The target is UPF0178 protein B5E75_13280, from Bacillota.

Target sequence: MRILVDGDATPYKDEIYSLTKTYHIEMHVYVDYAHILKDVPYQVIECDIGHDSVDLFLLSHLQKQDILITQDYGLAALALGKGAYILHISGMEITSQNIDELLLRRYIGAHQRKSGKHIKGPSKQTQEDKQYFLAQLENLLKKLNR

Starting minibinder sequence: MPGELSEEDIEEIREQYRQAREIAARVMEKYRERNPNPTPEEERELEEFLFEFLPIRLIYRLLNALQRQ

The predicted pose of the binder on its target:
Amino acid sequence: MRILVDGDATPYKDEIYSLTKTYHIEMHVYVDYAHILKDVPYQVIECDIGHDSVDLFLLSHLQKQDILITQDYGLAALALGKGAYILHISGMEITSQNIDELLLRRYIGAHQRKSGKHIKGPSKQTQEDKQYFLAQLENLLKKLNR
Amino acid sequence: MPGELSEEDIEEIREQYRQAREIAARVMEKYRERNPNPTPEEERELEEFLFEFLPIRLIYRLLNALQRQ
């Protein structure tokens, strides 16, 4: 069982790594340019096929019961088909029961920005957000305990 | 990496394509439930978003390249 992280911009990587040490789980971070993540204790996997292909490259290596950490609902939707567990950075588990609504909400948000309507930018990351995410990740790891 | 793809790897990419198309169809249906009588333009905009976001076009191009050997 492994934890796969989608992209170098994903927050909390050091805290995720600390959890993986506790549970003796491999951690792999998939990026389009590995130079960005130097001297880190986890494995960095660079995709040489180009930016648009990182998701497909990650999916081709994804195994059943892997845990995917991502902000990308499109990648999450495809990863569900491979039997992966998906945890969004917010701490929300993405499942076959909620993915369709999440995709639609993503479109509505993008459509509103294109129409020029005022939409709040990304929320400032808080300590409470981090603690909630890490608690949710640990709960998932305990549920999958072997 | 592409030069070492097995038959199983290629079939998995085909399955990803089928799943992406199915997911897009489900999201379109959910959109229509929420937005009765959408214009053809509104439906096309969502479909184009889903095809790009689920990278259906990228998957399709990759499959075509693999079939040419």
């Amino acid at each position: 069982m492994r934890i796969l992280v989608d992209g170098d911009a994903t927050p909390y990587k050091d805290e995720i790594y600390s959890l993986t040490k506790t549970y003796h789980i491999e951690m792999h971070v998939y990026v389009d340019y590995a130079h960005i993540l130097k001297d880190v204790p986890y494995q960095v996997i660079e995709c040489d096929i180009g930016h648009d292909s990182v998701d497909l490259f990650l999916l081709s290596h994804l195994q059943k019961q892997d845990i995917l950490i991502t902000q990308d609902y499109g990648l999450a939707a495809l990863a569900l088909g491979k039997g992966a567990y998906i945890l969004h950075i917010s701490g929300m588990e993405i499942t076959s029961q909620n993915i369709d609504e999440l995709l639609l909400r993503r479109y509505i948000g993008a459509h509103q920005r294109k129409s020029g309507k005022h939409i709040k930018g990304p929320s400032k990351q808080t300590q409470e957000d981090k603690q909630y995410f890490l608690a949710q990740l640990e709960n998932l790891l305990k549920k999958l305990n072997r | 990496m592409p030069g070492e793809l097995s038959e199983e790897d290629i079939e998995e990419i085909r399955e990803q394509y089928r799943q992406a198309r199915e997911i897009a169809a489900r999201v379109m249906e959910k959109y229509r439930e929420r937005n009765p009588n959408p214009t053809p333009e509104e439906e096309r905009e969502l479909e184009e978003f889903l095809f790009e976001f689920l990278p259906i076009r990228l998957i399709y191009r990759l499959l075509n390249a693999l079939q040419r050997q």

Every structure and every change in binding described here is computed, not measured.

## Candidate 1

Problem: Classify the effect of the binder mutation Leu58→Arg on binding to the target as increased, decreased or unchanged.

Solution: Predicted binding is increased. Leu58, in the binder's third helix, rests against target Asp52, offering only hydrocarbon to an acidic patch. Arginine hydrogen-bonds to that residue's backbone and forms a salt bridge with target Asp55. The better match of charges probably explains the gain, and this candidate becomes the incumbent, the design on which further mutations are made.

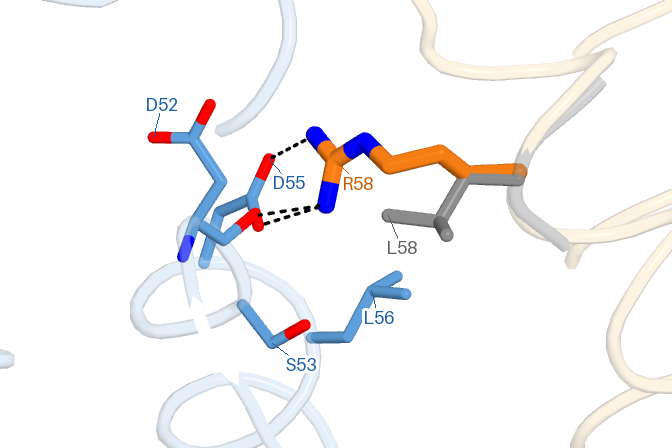
Leu58→Arg beside target Asp52, Ser53, Asp55 and Leu56, with the old side chain gray, the new one orange and target residues blue. In every panel, a dashed line is a polar contact in that particular model; the description keeps to bonds found in a majority of the models.

## Candidate 2

Problem: With Leu46→Phe, is binding to the target tightened or loosened?

Solution: Seemingly neither, by the prediction. Leu46, in the binder's second helix, lies against target Tyr107, and the larger phenylalanine also reaches target Leu104. Meanwhile, binder Lys30 trades its contacts with target Glu101 and Leu104 for a salt bridge with Asp100. Gains and losses may cancel, and the incumbent stays.

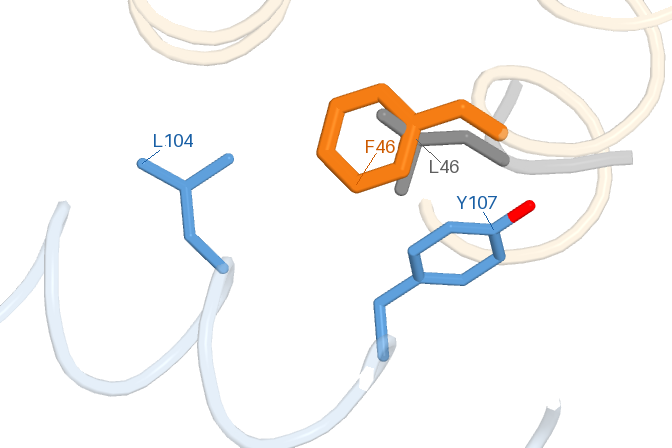
Leu46→Phe with target Leu104 and Tyr107.

## Candidate 3

Problem: Would Gln16→Leu + Phe49→Trp likely compromise the binder's hold on the target?

Solution: Unlikely; the hold is predicted to tighten. In the binder's first helix, Leu16 meets target Leu59 as glutamine does, but with a wholly nonpolar side chain. In the second, Trp49 keeps phenylalanine's partners, target Arg106 and Tyr107, and offers them a broader ring. Binder Leu5 and Leu62 also pick up target Phe57 and Leu56, respectively. Better nonpolar packing is plausible, though neither mutation is tested alone. Both are carried forward.

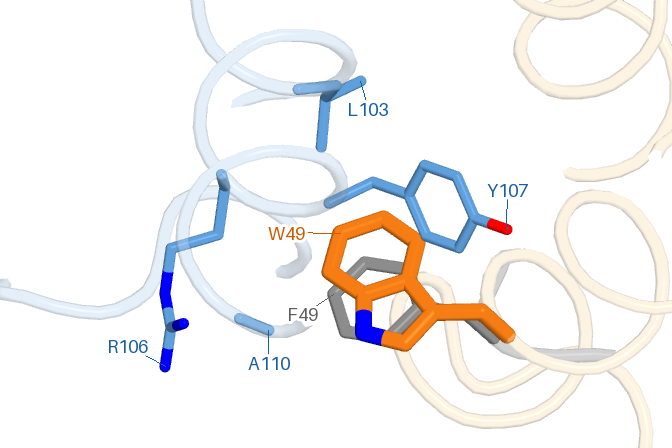
Phe49→Trp with target Leu103, Arg106, Tyr107 and Ala110.

## Candidate 4

Problem: Does the Gln19→His + Ile23→Thr + Leu46→Ile variant lose affinity for the target?

Solution: No, it gains predicted affinity. Gln19, in the binder's first helix, only grazes target Leu78 and Gly81. Histidine settles against both and hydrogen-bonds to the target backbone at Ala77 and Gly81. The smaller Thr23 loosens the binder's contact with target Ala77, while binder Ile46 still meets target Tyr107.

Elsewhere, binder Pro55 gains target Leu78, binder Leu16 leaves target Leu59, and binder Leu5 loses its contacts. The histidine's hydrogen bonds are an appealing explanation, but the credit belongs to the set. All three mutations join the incumbent.

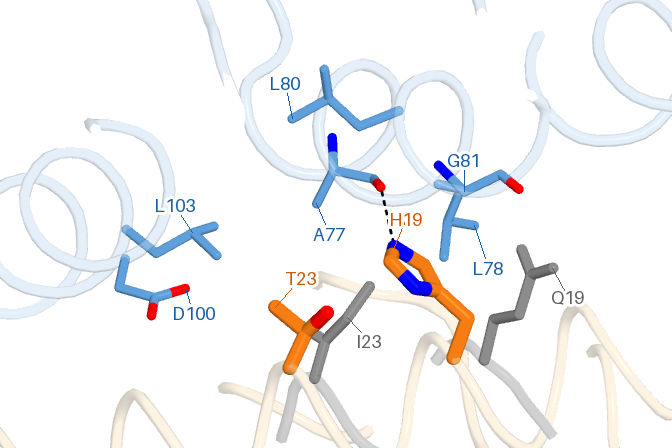
Gln19→His + Ile23→Thr with target Ala77, Leu78, Gly81, Asp100 and Leu103.

## Candidate 5

Problem: Does the Ile59→Arg variant retain less affinity for the target than the incumbent?

Solution: Yes, it is predicted to retain far less. Ile59, in the binder's third helix, lightly brushes target Leu56 and Leu78. Arginine makes fuller contact with target Leu56 but finds no salt bridge. The likely cost is an unpaired charge among nonpolar side chains, unlike at binder position 58, where an acid is available. The mutation is dropped.

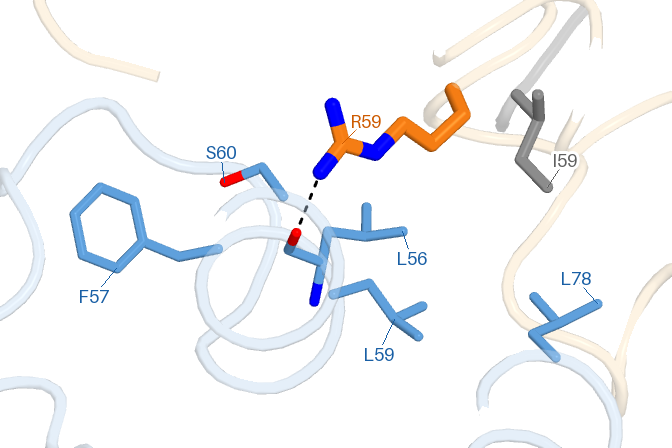
Ile59→Arg with target Leu56, Phe57, Leu59, Ser60 and Leu78.

## Candidate 6

Problem: Following Met1→Pro + Met28→Glu + Tyr60→Lys, how does the binder compare with the incumbent?

Solution: It is expected to bind comparably. These positions, at the binder's amino terminus and in its first and third helices, have no lasting target contact before or after. Shifts elsewhere, including binder Tyr31 reaching target Tyr107 and binder Arg34 nearing the like-charged target Arg105, have no evident net effect. The incumbent stands.

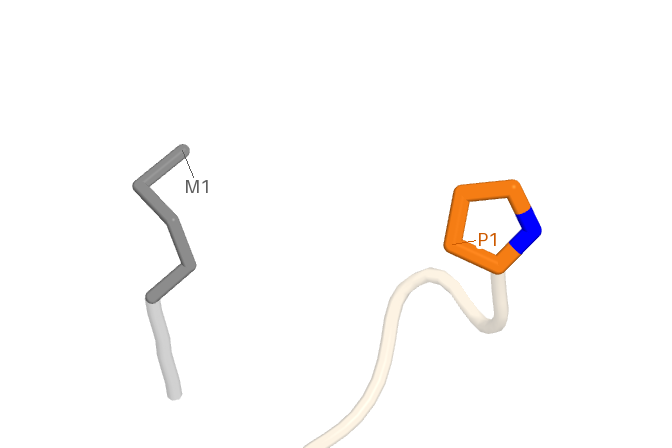
Met1→Pro, with the old binder laid onto the new pose and no target residue close enough to draw.

## Candidate 7

Problem: Classify binding after Ala20→Met + Ile46→Val as increased, decreased or unchanged.

Solution: Decreased, in the prediction. Ala20, in the binder's first helix, scarcely reaches target Leu78, whereas methionine presses against both it and Ala77. Binder Val46 keeps target Tyr107 with a smaller side chain. Methionine may crowd the interface, or valine may cover the tyrosine less well, but the contacts alone do not explain the loss. Neither mutation is kept.

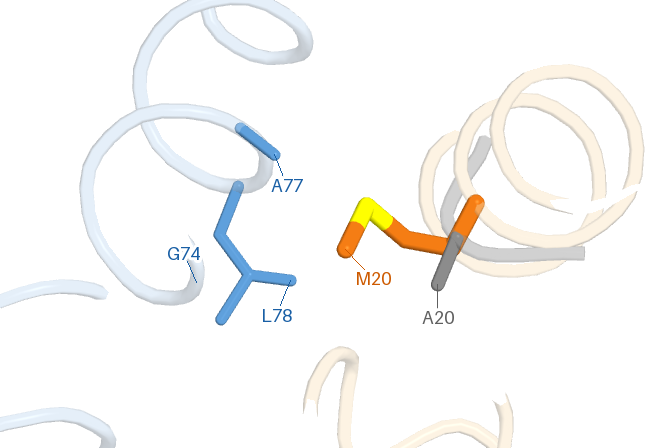
Ala20→Met with target Gly74, Ala77 and Leu78.

## Candidate 8

Problem: With Arg14→Met + Lys30→Leu + Leu66→Thr, is binding tightened or loosened?

Solution: Neither, as modelled. Binder positions 14 and 66 stay off the interface. Lys30, in the first helix, lies along target Asp100, Glu101 and Leu104, and leucine keeps all but Glu101. This suggests that the lysine's hydrocarbon stretch serves here more than its charge. The incumbent is retained.

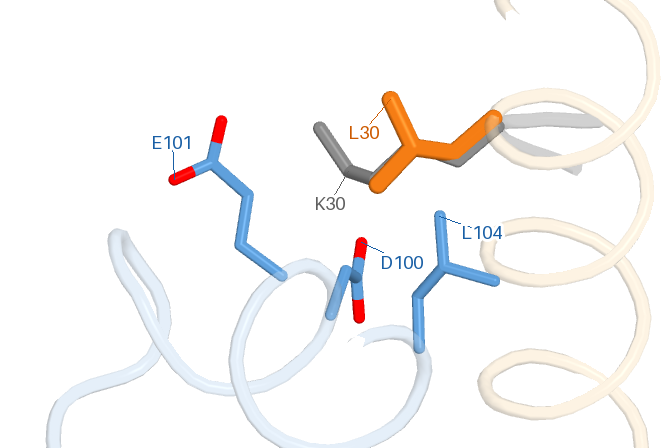
Lys30→Leu with target Asp100, Glu101 and Leu104.

## Candidate 9

Problem: Would Glu8→Ala + Leu62→Arg likely compromise the binder's hold?

Solution: Unlikely; the computed hold stays about the same. In the incumbent, neither position engages the target steadily. Binder Ala8 remains uninvolved, while Arg62, in the third helix, forms a salt bridge with target Asp52. Such a pair may earn little if water already satisfies both charges. Neither mutation is adopted.

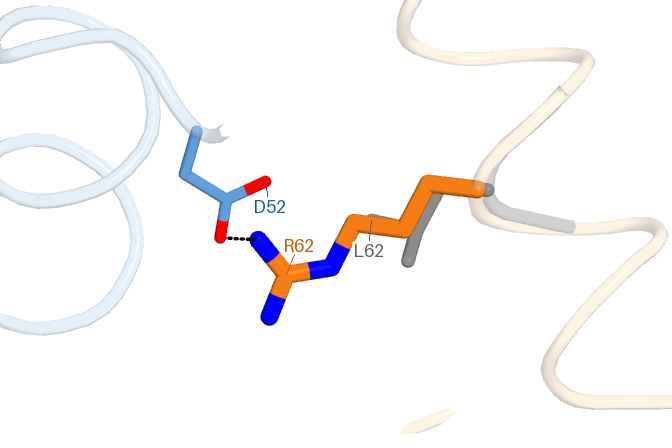
Leu62→Arg with target Asp52.

## Candidate 10

Problem: Does the Tyr31→His + Phe53→Gln variant lose affinity for the target?

Solution: No, predicted affinity is preserved. His31, in the binder's first helix, keeps tyrosine's contact with target Leu104. Phe53, in the second, nestles among target Tyr73, Gly74, Leu103 and Arg106, whereas glutamine merely skims Gly74. Target Leu103 also exchanges binder Leu54 for Trp49 as a partner. The tryptophan may compensate in part, but the contacts do not clearly explain why losing the ring costs so little. The incumbent stays.

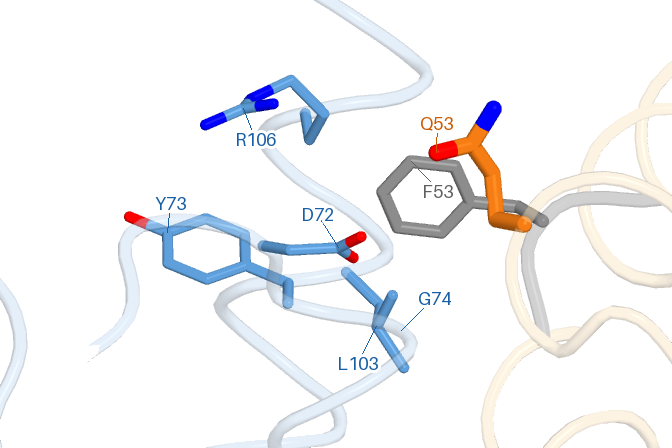
Phe53→Gln with target Asp72, Tyr73, Gly74, Leu103 and Arg106.

## Candidate 11

Problem: Does the Ile10→Tyr variant retain less affinity than the incumbent?

Solution: No, its computed affinity is about the same. Position 10 lies early in the binder's first helix, where neither side chain makes steady contact with the target. The added ring apparently has nothing to grip, and it is not kept.

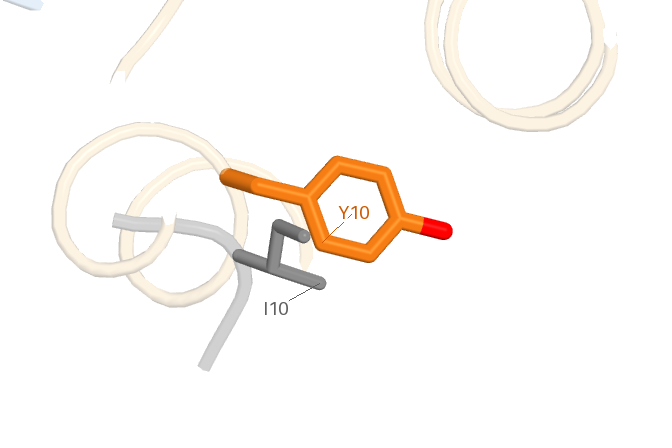
Ile10→Tyr, with no target residue near enough to draw.

## Candidate 12

Problem: Following Phe53→Gln alone, how does the binder compare with the incumbent?

Solution: It is predicted to bind comparably. The ring's contacts again dwindle to a light touch on target Gly74, and binder Trp49 again replaces Leu54 against target Leu103. Isolating the mutation shows that its tolerance in candidate 10 does not depend on Tyr31→His. A residue can look well seated and still be replaceable. The incumbent keeps Phe53.

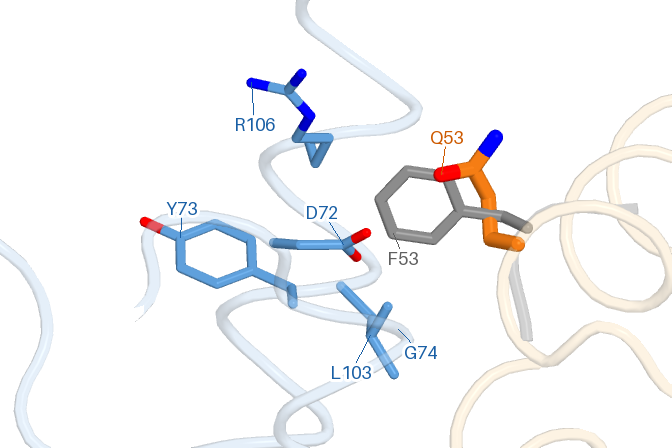
Phe53→Gln beside target Tyr73, Gly74, Leu103 and Arg106.

## Candidate 13

Problem: Classify the effect of Glu12→Arg + Phe53→Gln on binding as increased, decreased or unchanged.

Solution: Essentially unchanged, as computed. Glu12, in the binder's first helix, forms a salt bridge with target Lys82. Reversing the charge removes it and leaves arginine without a steady target partner, while binder Gln53 behaves as before. Since Phe53→Gln is neutral alone, the bridge probably contributes little. Neither mutation goes forward.

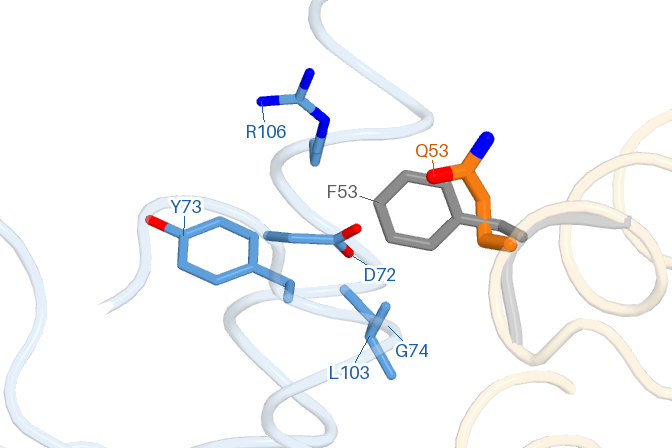
Phe53→Gln near target Tyr73, Gly74, Leu103 and Arg106.

## Candidate 14

Problem: With Ile10→Tyr + Phe53→Gln + Ile59→Met, is binding tightened or loosened?

Solution: Seemingly neither, in the model. Binder Tyr10 and Gln53 behave as they do singly, and Met59 leans on target Leu78. Methionine is long and flexible like arginine but uncharged, so its tolerance supports the inference that charge, more than length, hurts candidate 5. The incumbent stands.

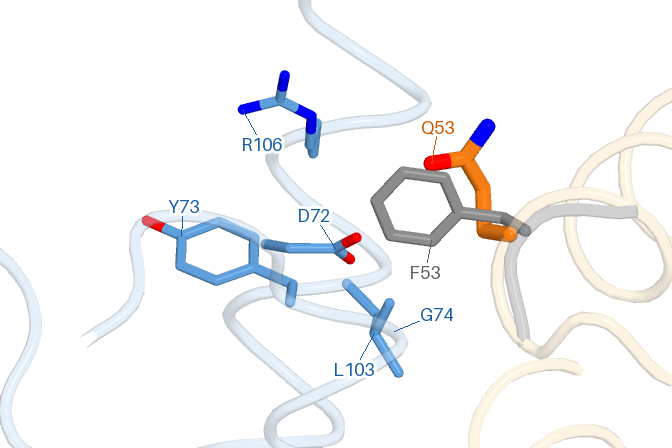
Phe53→Gln alongside target Tyr73, Gly74, Leu103 and Arg106.

## Candidate 15

Problem: Would Arg21→Leu + Tyr60→Lys likely compromise the binder's hold?

Solution: Unlikely; the predicted hold is much the same. The binder loses a positive charge in its first helix and gains one in its third, but neither site engages the target before or after, which probably explains the indifference. Both mutations are set aside.

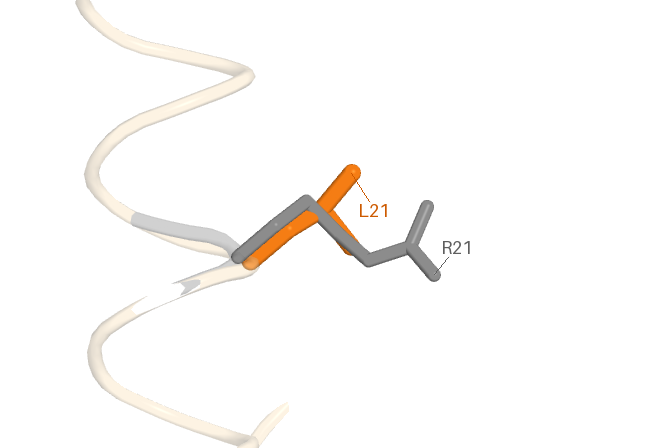
Arg21→Leu, with no target residue within drawing range.

## Candidate 16

Problem: Does the Pro55→Lys variant lose affinity for the target?

Solution: No, modelled affinity is preserved. Pro55, in the loop between the binder's second and third helices, sits against target Leu78. Lysine keeps that contact and adds a salt bridge with target Asp55. That acid already pairs with binder Arg58 in the incumbent, so another positive partner may add little. Proline stays.

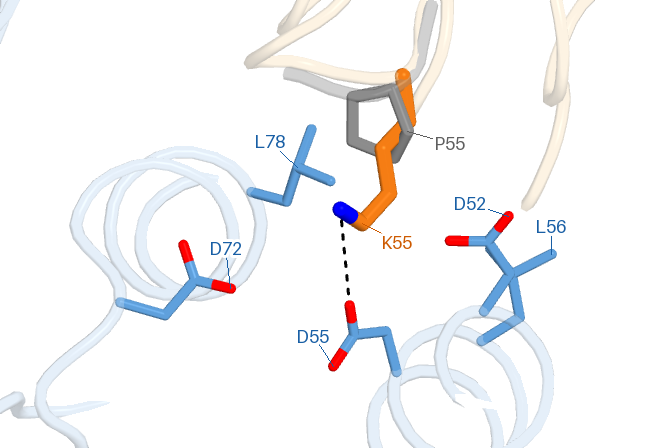
Pro55→Lys with target Asp52, Asp55, Leu56, Asp72 and Leu78.

## Candidate 17

Problem: Does the Glu33→Ala + Pro55→Ala variant retain less affinity than the incumbent?

Solution: No, it is expected to retain about the same. Position 33, in the binder's first helix, has no steady target partner either way, and binder Ala55 only just reaches target Leu78. With proline, lysine and alanine all tolerated, this loop position appears undemanding. The incumbent is unchanged.

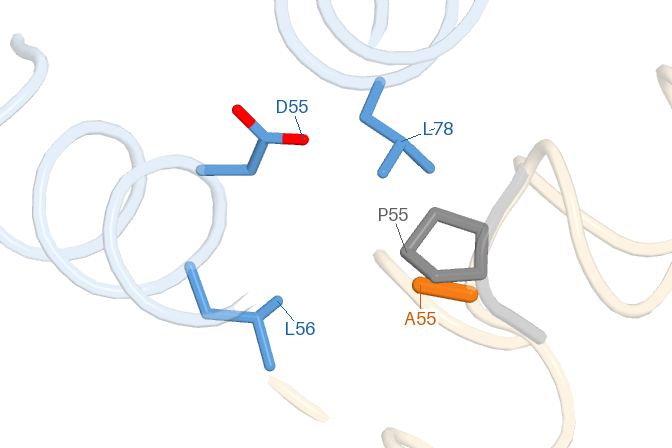
Pro55→Ala with target Asp55, Leu56 and Leu78.

## Candidate 18

Problem: Following Lys30→Arg + Ile46→Met + Trp49→Gln, how does the binder compare with the incumbent?

Solution: It is predicted to bind worse. Binder Arg30 keeps target Asp100 and forms a salt bridge with Glu101, but gives up Leu104. Binder Met46 and Gln49 both still meet target Tyr107, yet glutamine lacks the tryptophan's contact with target Arg106. Losing the broad ring is a plausible cause, although the other mutations may share the blame. None is kept.

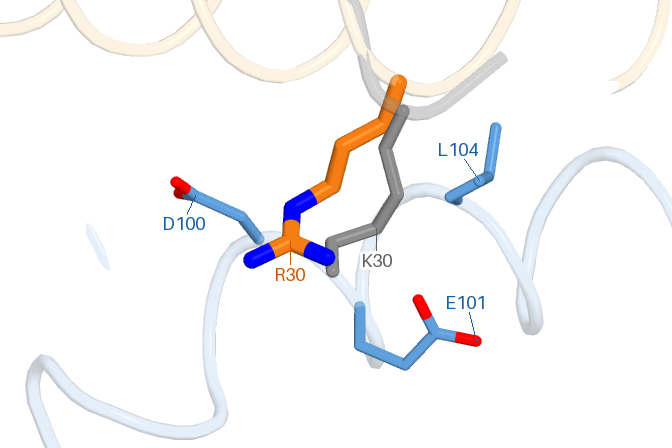
Lys30→Arg with target Asp100, Glu101 and Leu104.

## The resulting design

The best design is candidate 4, carrying Gln16→Leu + Gln19→His + Ile23→Thr + Leu46→Ile + Phe49→Trp + Leu58→Arg. Its predicted binding is far better than that of the start, and its interface is modelled with confidence.

Final sequence: MPGELSEEDIEEIRELYRHARETAARVMEKYRERNPNPTPEEEREIEEWLFEFLPIRRIYRLLNALQRQ

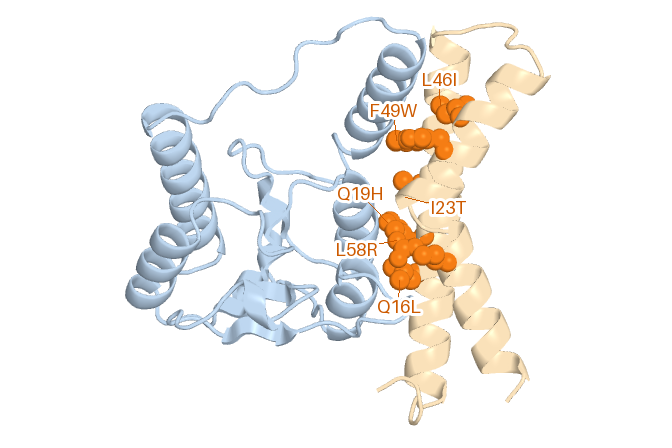
The whole final complex, with the target pale blue, the binder pale orange and side chains that differ from the start as orange spheres.

## What this target wants

The predictions favor arginine at binder position 58, paired with target Asp55, the only gain traced to a single mutation. They also favor designs with a broad aromatic at 49 against target Arg106 and Tyr107, and histidine at 19 bonding to the target backbone at Ala77 and Gly81. That evidence is shared with the accompanying binder residues Leu16, Thr23 and Ile46, of which the leucine ends up against target Leu78 and the isoleucine against target Tyr107.

Binder Val27, Lys30 and Tyr31 cover the area around target Leu104, with leucine tolerated at 30 and histidine at 31. Binder Arg26, Arg34 and Glu45 pair with target Asp100, Glu101 and Lys114, respectively, though their importance is untested. Binder positions 12, 53 and 55 accept quite different side chains despite their contacts.

Above all, the predictions argue against arginine at binder position 59, where nonpolar isoleucine or methionine suits the target's leucines. They also disfavor Ala20→Met + Ile46→Val and Lys30→Arg + Ile46→Met + Trp49→Gln. Extra salt bridges from binder positions 55 or 62, like mutations away from the interface, bring no predicted gain.